User: This site mixes greasy side chains with charged ones and exposed backbone, so a binder has to cover nonpolar surface without stranding polar groups. The target is a putative bile acid 7-alpha dehydratase, and the binder is a 70-residue minibinder.

Target: MTELERLLAIEAIKRLKARYFRCVDTKDWDGFATVFAPDVRLDIDVPGTVLSGPAQIVESVRTALAGCTAVHHGFQAEIDITSATTAKGIWAMEDILRWSADSAFPNQALHGYGHYIETYELIDGDWLIKTSRLQRLRVDIEAAQKP

Starting binder: KKKTKKEILRELLVFLDFSYLRIDQRYKDLVDNGDDMDDEEKERLKKEYERELEELEKAMKEVQEEIEKQ

The two are predicted to dock like this:
Amino acid sequence: MTELERLLAIEAIKRLKARYFRCVDTKDWDGFATVFAPDVRLDIDVPGTVLSGPAQIVESVRTALAGCTAVHHGFQAEIDITSATTAKGIWAMEDILRWSADSAFPNQALHGYGHYIETYELIDGDWLIKTSRLQRLRVDIEAAQKP
Amino acid sequence: KKKTKKEILRELLVFLDFSYLRIDQRYKDLVDNGDDMDDEEKERLKKEYERELEELEKAMKEVQEEIEKQ
Repeated sequence: MTELERLLAIEAIKRLKARYFRCVDTKDWDGFATVFAPDVRLDIDVPGTVLSGPAQIVESVRTALAGCTAVHHGFQAEIDITSATTAKGIWAMEDILRWSADSAFPNQALHGYGHYIETYELIDGDWLIKTSRLQRLRVDIEAAQKP
Repeated sequence: KKKTKKEILRELLVFLDFSYLRIDQRYKDLVDNGDDMDDEEKERLKKEYERELEELEKAMKEVQEEIEKQ
């Protein structure tokens, strides 16, 4: 792999992750499904909760974010191209989530900090997310007030 | 308008996740910032959080397994 090919792959992975954030935050579920490899595995830093494949991920995330104003940001990417078709990345991340009063989780608010720890695969000319784990360092949650 | 069993289970999993994250954060705060607390009380509370986290983890695994059966 040439140095130019390596740098272009890194840029493509940065664009991939930007698309991930934009799609989930705007509830573009069709676009969100496109960022994942067909055999993707997502571990959301909740024990016993590993999601497999784009359809399961979309359904789970869509359900969790129903009635939620969501903002997800990634920063300070450390991306390592490990072969012609594989890569790994670590992203600092922040999420800011607020559920509406008429949602299934009324007036819950979450502000989380941590890292995405990910692998990527080049499939048919596209870099896609192959595995992703959210490792949380801090979560500030405001529970709904009891009447 | 009636929720399916799968929808109810997915909402339960989200609720358990909130509980887990809340307790996990209290545990981390205790470990990192509990220096003013009596050592015996700190250890008692730490073990209580550890037990609660373990119970939540077990419940979440069971709910996820039930979702997968649907």

Where do they meet?

Advisor: The binder's first helix runs from target Glu59, past Phe105, to the strand carrying Arg138 and Val139. Its second helix meets the target loop around Val46. All structures and binding outcomes here are computed predictions, with no assay behind them. Each round makes swaps in the binder and compares the result with the current lead, initially the starting design.

User: True or false: Glu11→Arg, Val14→Ile and Asp17→Tyr together make it a weaker binder.

Advisor: False; predicted binding barely shifts. Ile14 meets target Ala64 and Phe105 as valine does, and Tyr17 takes over the contact with target Val46. Arg11 keeps target Ala104 but loses Phe105. Much the same surface is covered, and the starting design stays.

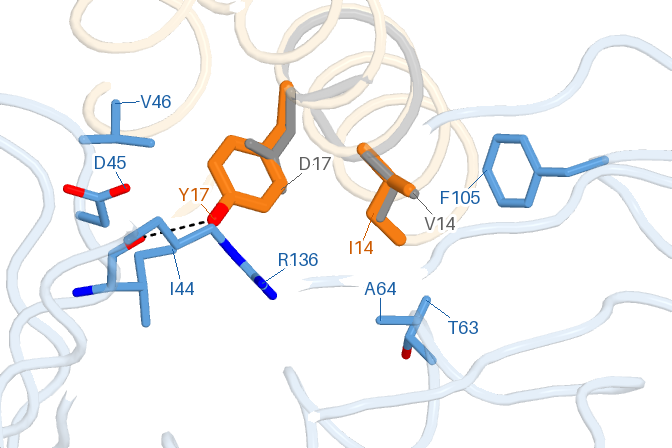
Val14→Ile and Asp17→Tyr near target Val46, Ala64 and Phe105, with old side chains gray, new ones orange and target residues blue. The close-ups each come from a single predicted structure, whose polar contacts are dashed; only those that persist from model to model count as bonds in the text.

User: Should I expect Arg10→Lys with Arg22→His to boost binding?

Advisor: No, expect a steep decline in predicted binding. In the current lead, Arg10 forms a salt bridge with target Glu59, and Arg22 lies against target Ile141. The variant has no reliable placement. Both replacements are shorter, so lost reach may matter, but neither can be blamed individually.

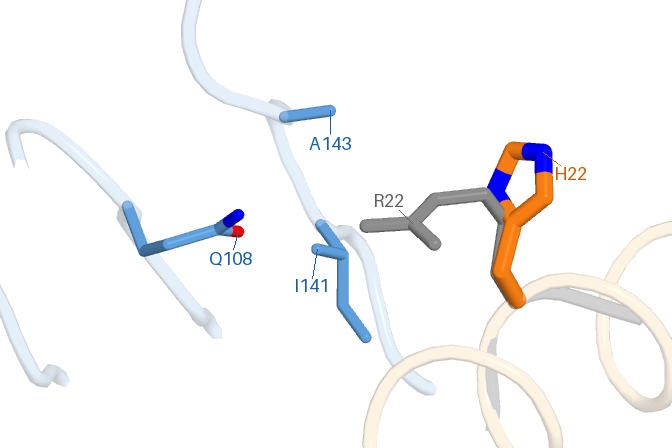
Arg22→His, overlaid on the earlier pose, near target Gln108 and Ile141.

User: Would you expect Arg10→Leu with Leu21→Met to help this binder engage the target?

Advisor: Yes, it should help, according to the prediction. Leu10 gives up the salt bridge but rests against target Glu59, Ser60 and Thr63, while binder Lys6 takes over pairing with Glu59. Met21 settles onto target Leu110, Val139 and Ile141, which leucine only grazes. Better nonpolar coverage plausibly outweighs a lost hydrogen bond from binder Lys28 to the backbone of target Arg136. Both swaps enter the current lead and share the credit.

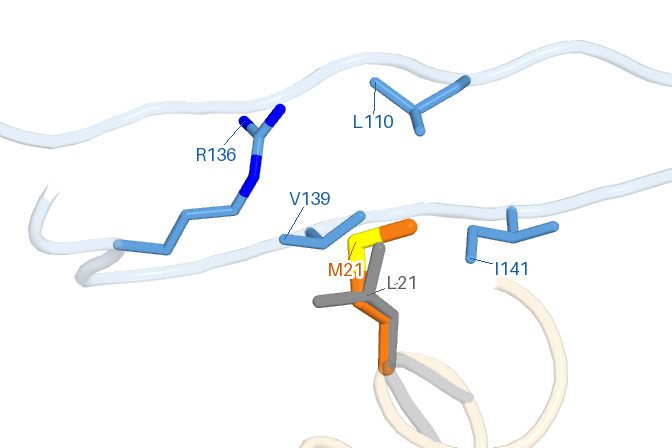
Leu21→Met beside target Leu110, Val139 and Ile141.

User: Suppose Leu10→Ala and Phe15→Tyr were present. Would this become a poorer binder?

Advisor: Yes, a far poorer one in the prediction, with no dependable docking arrangement. Alanine removes most of the side chain covering target Glu59, Ser60 and Thr63. Tyrosine adds a hydroxyl to a ring that sits against target Phe105. Either could be costly, and both are dropped.

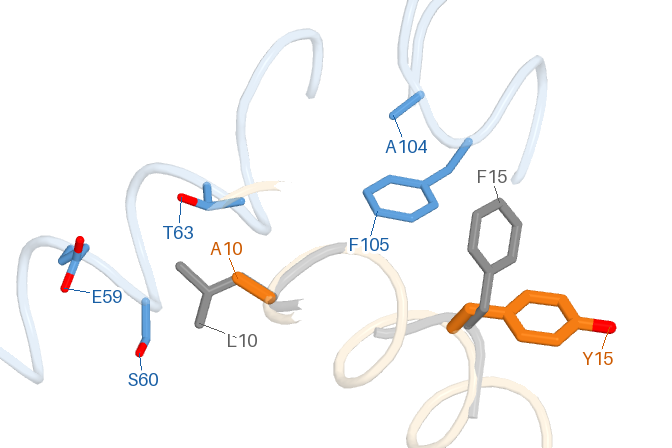
Phe15→Tyr and Leu10→Ala, overlaid on the earlier pose, near target Glu59, Ser60, Thr63 and Phe105.

User: Phe18→Val with Met21→Trp: keep or toss, binding-wise?

Advisor: Toss; modelled binding worsens sharply, and the binder's position becomes uncertain. Phe18 normally reaches target Trp99, Phe105 and Gln108, and valine may be too short for that patch. Tryptophan may also be too bulky where flexible Met21 fits among target Leu110, Val139 and Ile141.

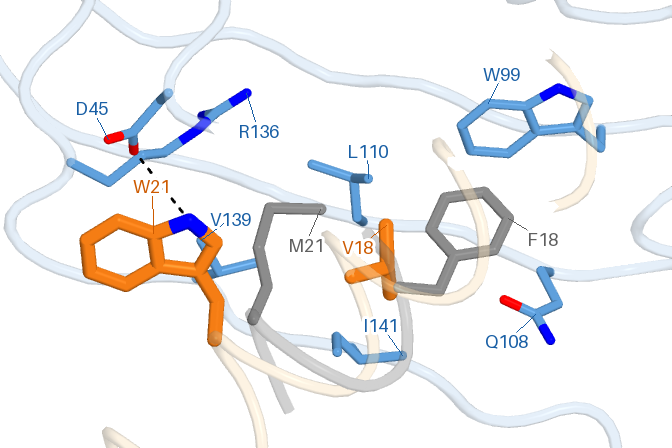
Met21→Trp and Phe18→Val near target Trp99, Leu110, Val139 and Ile141.

User: How's binding affected by Lys28→Ile?

Advisor: Negatively, the prediction says. Lys28 only brushes target Arg136 and Leu137, yet isoleucine holds no lasting contact at all, and neighboring binder Asp29 loses its salt bridge with target Arg138. A long, polar side chain seems to help seat this end of the helix. Lysine stays.

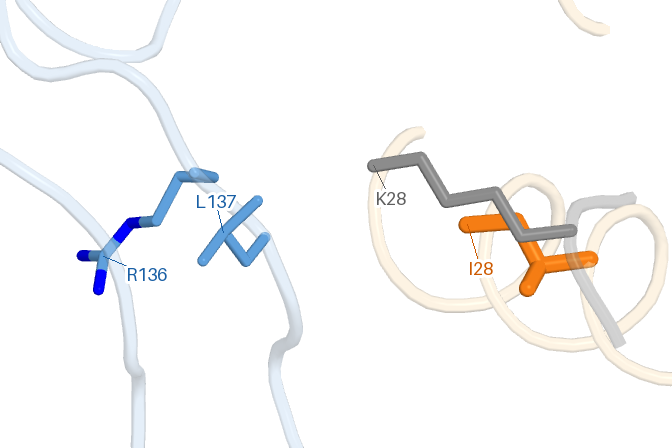
Lys28→Ile beside target Arg136 and Leu137.

User: True or false: Glu11→Lys, Leu13→Val and Lys28→Leu make it a weaker binder.

Advisor: True, it is predicted to become much weaker, with no trustworthy pose. The current lead has Glu11 on target Ala104 and Phe105, Leu13 just reaching target Thr49, and Lys28 skimming target Arg136 and Leu137. Losing that lysine again may contribute, but these three effects cannot be separated.

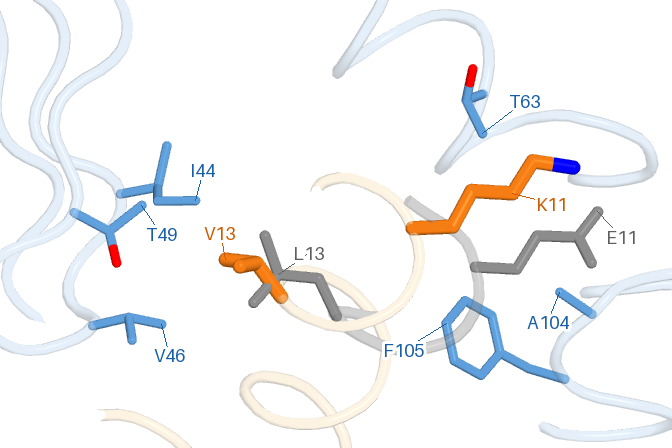
Glu11→Lys and Leu13→Val near target Thr49, Ala104 and Phe105.

User: Should I expect Leu10→Ile, Glu11→Lys and Asp29→Glu to boost binding?

Advisor: No, expect a decline in computed binding. Ile10 keeps target Glu59 and Ser60 but misses Thr63, while Lys11 leaves target Ala104 and Phe105 for Thr63. Glu29 fails to maintain the salt bridge with target Arg138, and binder Gln25 slips off that arginine too. Preserving a charge does not guarantee preserving its geometry. The current lead stands.

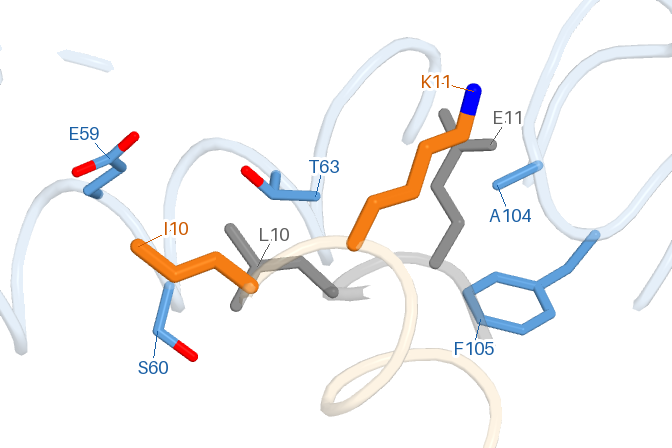
Leu10→Ile and Glu11→Lys near target Glu59, Ser60, Thr63 and Phe105.

User: Would you expect Leu10→Met to help engagement?

Advisor: No, predicted engagement seems unaffected. Methionine covers the same target Glu59, Ser60 and Thr63, although binder Asp17 loses touch with target Val46. Two nonpolar side chains of similar size apparently serve equally well here, and leucine remains.

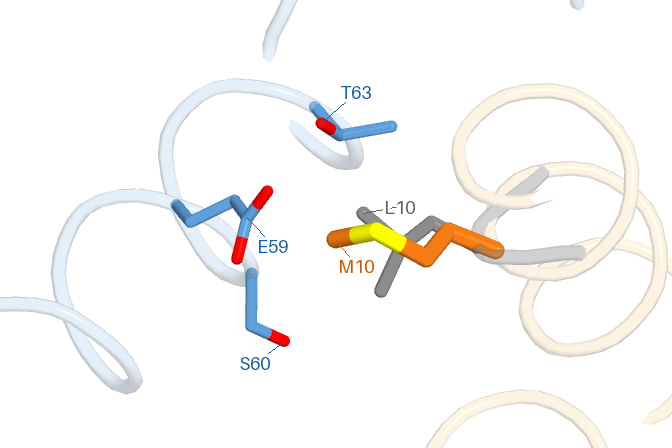
Leu10→Met against target Glu59, Ser60 and Thr63.

User: Suppose Gln64→Leu were present. Would this become a poorer binder?

Advisor: No, a better one, as modelled. On the second helix, Gln64 lightly touches target Gly48, Thr49 and Val50; leucine is similarly light on Thr49, Val50, Leu51 and Gln56. Elsewhere, binder Asp17 moves from target Val46 to Asp45, binder Tyr20 gains Val46, and binder Met21 gains Asp45. Leucine's own contacts explain little, so the benefit may come from a subtle reseating. It joins the current lead.

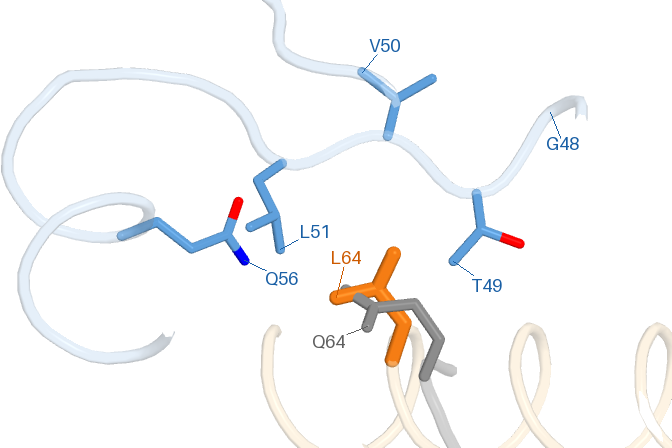
Gln64→Leu near target Thr49, Val50, Leu51 and Gln56.

User: Phe18→Tyr with Met21→His: keep or toss?

Advisor: Toss; predicted binding falls steeply, and no convincing pose emerges. Phe18 lies on target Trp99 and Phe105, and Met21 on target Asp45, Leu110 and Val139. Both swaps bring polar groups into largely greasy surroundings, where they may shed water without finding hydrogen-bond partners.

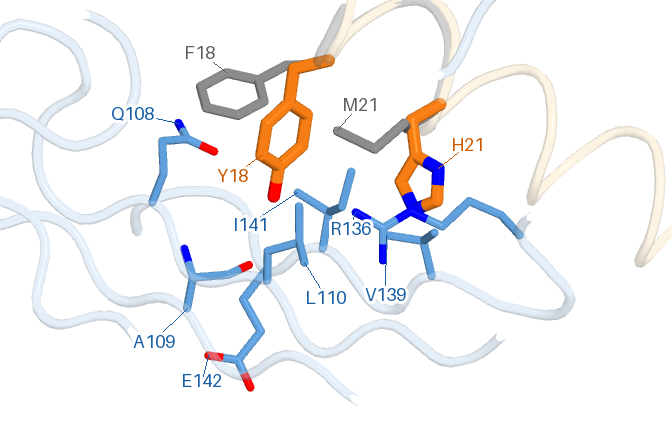
Phe18→Tyr and Met21→His, overlaid on the earlier pose, near target Gln108, Leu110 and Val139.

User: How's binding affected by Met21→Asn, Arg22→Trp and Gln25→Asp?

Advisor: Very negatively in the prediction, which cannot place the binder with confidence. Three interactions are at risk together: Met21's packing on target Leu110 and Val139, Arg22's hydrogen bond to target Gln108, and Gln25's hydrogen bond to the backbone of target Val139. Which matters most is unresolved, and none of the swaps is kept.

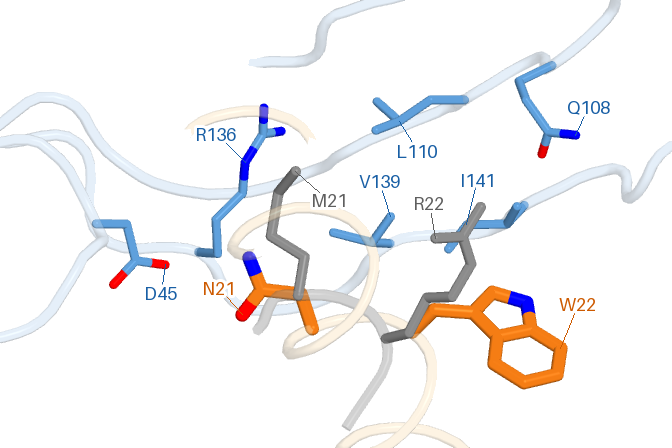
Met21→Asn and Arg22→Trp near target Gln108, Leu110, Val139 and Ile141.

User: True or false: Phe18→Val with Arg22→Gln makes it a weaker binder.

Advisor: True, the modelled binding becomes far weaker. Val18 loses target Trp99 and Phe105 and only skims Gln108 and Ile141. Gln22 still meets target Ile141 but lacks arginine's hydrogen bond to Gln108. Binder Glu11, Gln25 and Lys61 also lose contact with target Phe105, Arg138 and Gly48, respectively. Shortening both side chains seems to loosen the wider interface.

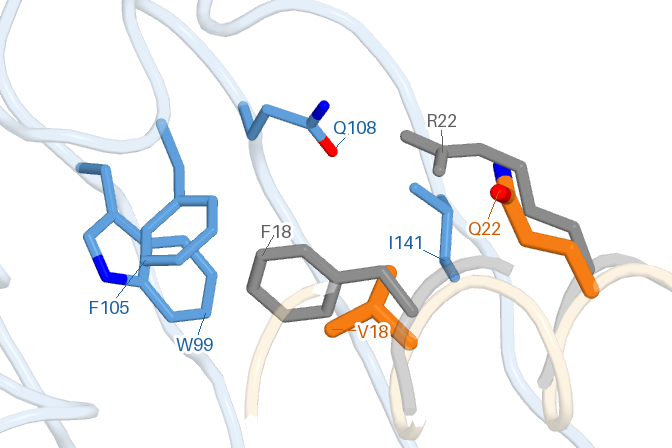
Phe18→Val and Arg22→Gln near target Trp99, Phe105, Gln108 and Ile141.

User: Should I expect Gln25→Val to boost binding?

Advisor: No, a decline is predicted. Gln25 lies along target Arg138 and Val139 and hydrogen-bonds to the latter's backbone. Valine hardly reaches Val139 and has no side-chain group to make that bond; binder Glu11 also loses target Phe105. This exposed strand edge appears to need a polar partner with reach, so glutamine stays.

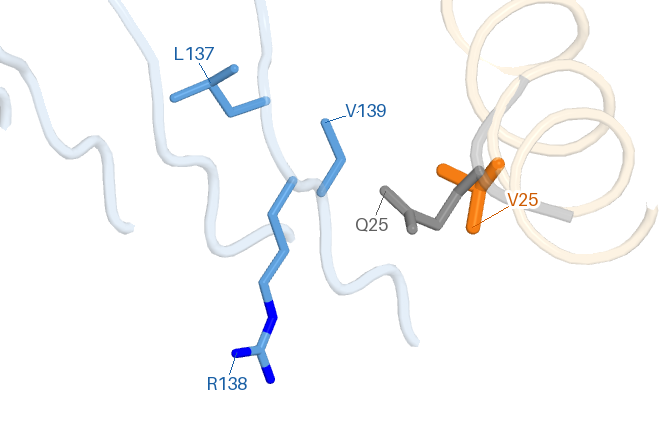
Gln25→Val beside target Arg138 and Val139.

User: Would you expect Glu11→Phe to help engagement?

Advisor: No, it should hinder engagement badly, with the prediction offering no settled pose. Glu11 rests against target Ala104 and Phe105, so an aromatic partner might look attractive. Perhaps a rigid ring cannot fit where flexible glutamate, or arginine in the first round, can. The contacts leave the cause open, and glutamate stays.

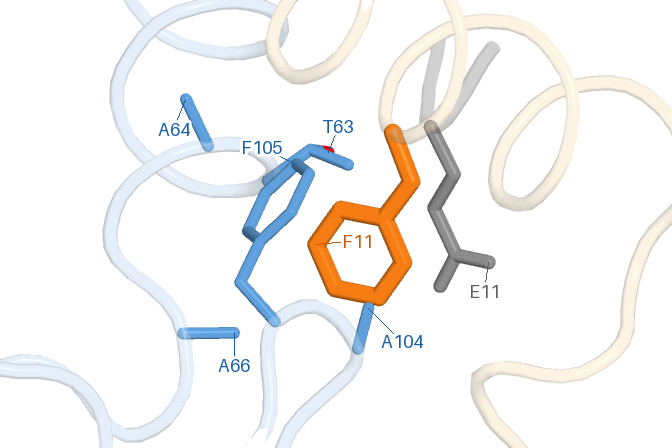
Glu11→Phe near target Thr63, Ala104 and Phe105.

User: Suppose Phe15→Met, Phe18→Leu and Met60→Ala were present. Would this become a poorer binder?

Advisor: No, a better one is predicted. Met15 leans on target Phe105, which Phe15 by now only grazes. Leu18 keeps Phe105 while giving up target Trp99. Ala60 retains target Val46 and adds Thr49, and binder Asp17 gains hydrogen bonds to the backbone of target Asp45 and Val46. Smaller side chains may let the helices sit closer, though no single swap can claim the gain. All three enter the current lead.

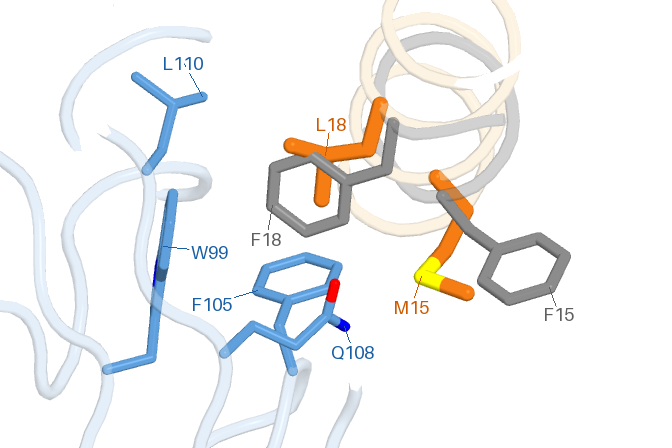
Phe18→Leu and Phe15→Met near target Trp99 and Phe105.

User: Which design comes out best overall?

Advisor: That one, carrying Arg10→Leu, Phe15→Met, Phe18→Leu, Leu21→Met, Met60→Ala and Gln64→Leu. Its predicted binding is far better than the starting design's, and its interface is modelled with confidence.

Final binder: KKKTKKEILLELLVMLDLSYMRIDQRYKDLVDNGDDMDDEEKERLKKEYERELEELEKAAKEVLEEIEKQ

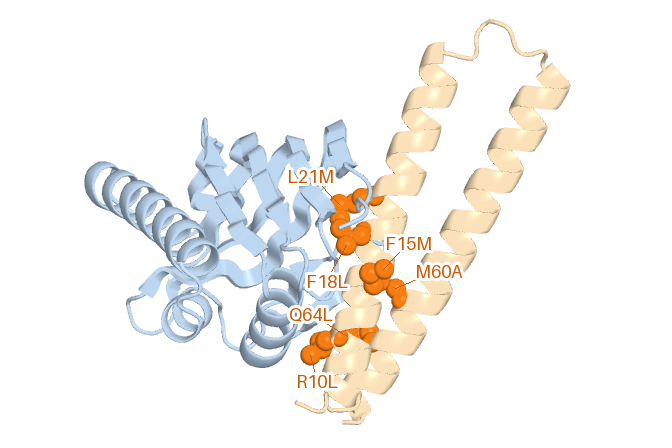
The final complex, with the target pale blue, the binder pale orange and side chains that differ from the start as orange spheres.

User: So what does this target want from a binder?

Advisor: The predictions favor medium-sized nonpolar side chains along the first helix: leucine or methionine at 10 against target Thr63, Val14, Met15 and Leu18 around target Phe105, and Met21 on target Leu110 and Val139. On the second helix, they favor small Ala60 and nonpolar Leu64 by target Thr49.

Polar binder residues frame that packing. Lys6 pairs with target Glu59 and Asp29 with target Arg138, while Arg22 hydrogen-bonds to target Gln108. Binder Asp17, Gln25 and Lys28 bond to the target backbone at Asp45 and Val46, at Val139, and at Arg136, respectively, although Asp17 sits close to the like charge of Asp45.

The clearest things to avoid, each tested alone, are phenylalanine at 11, valine at 25 and isoleucine at 28. With less certainty, since they come in combinations, the predictions also disfavor valine or tyrosine at 18, bulky or polar residues at 21, and replacing Arg22.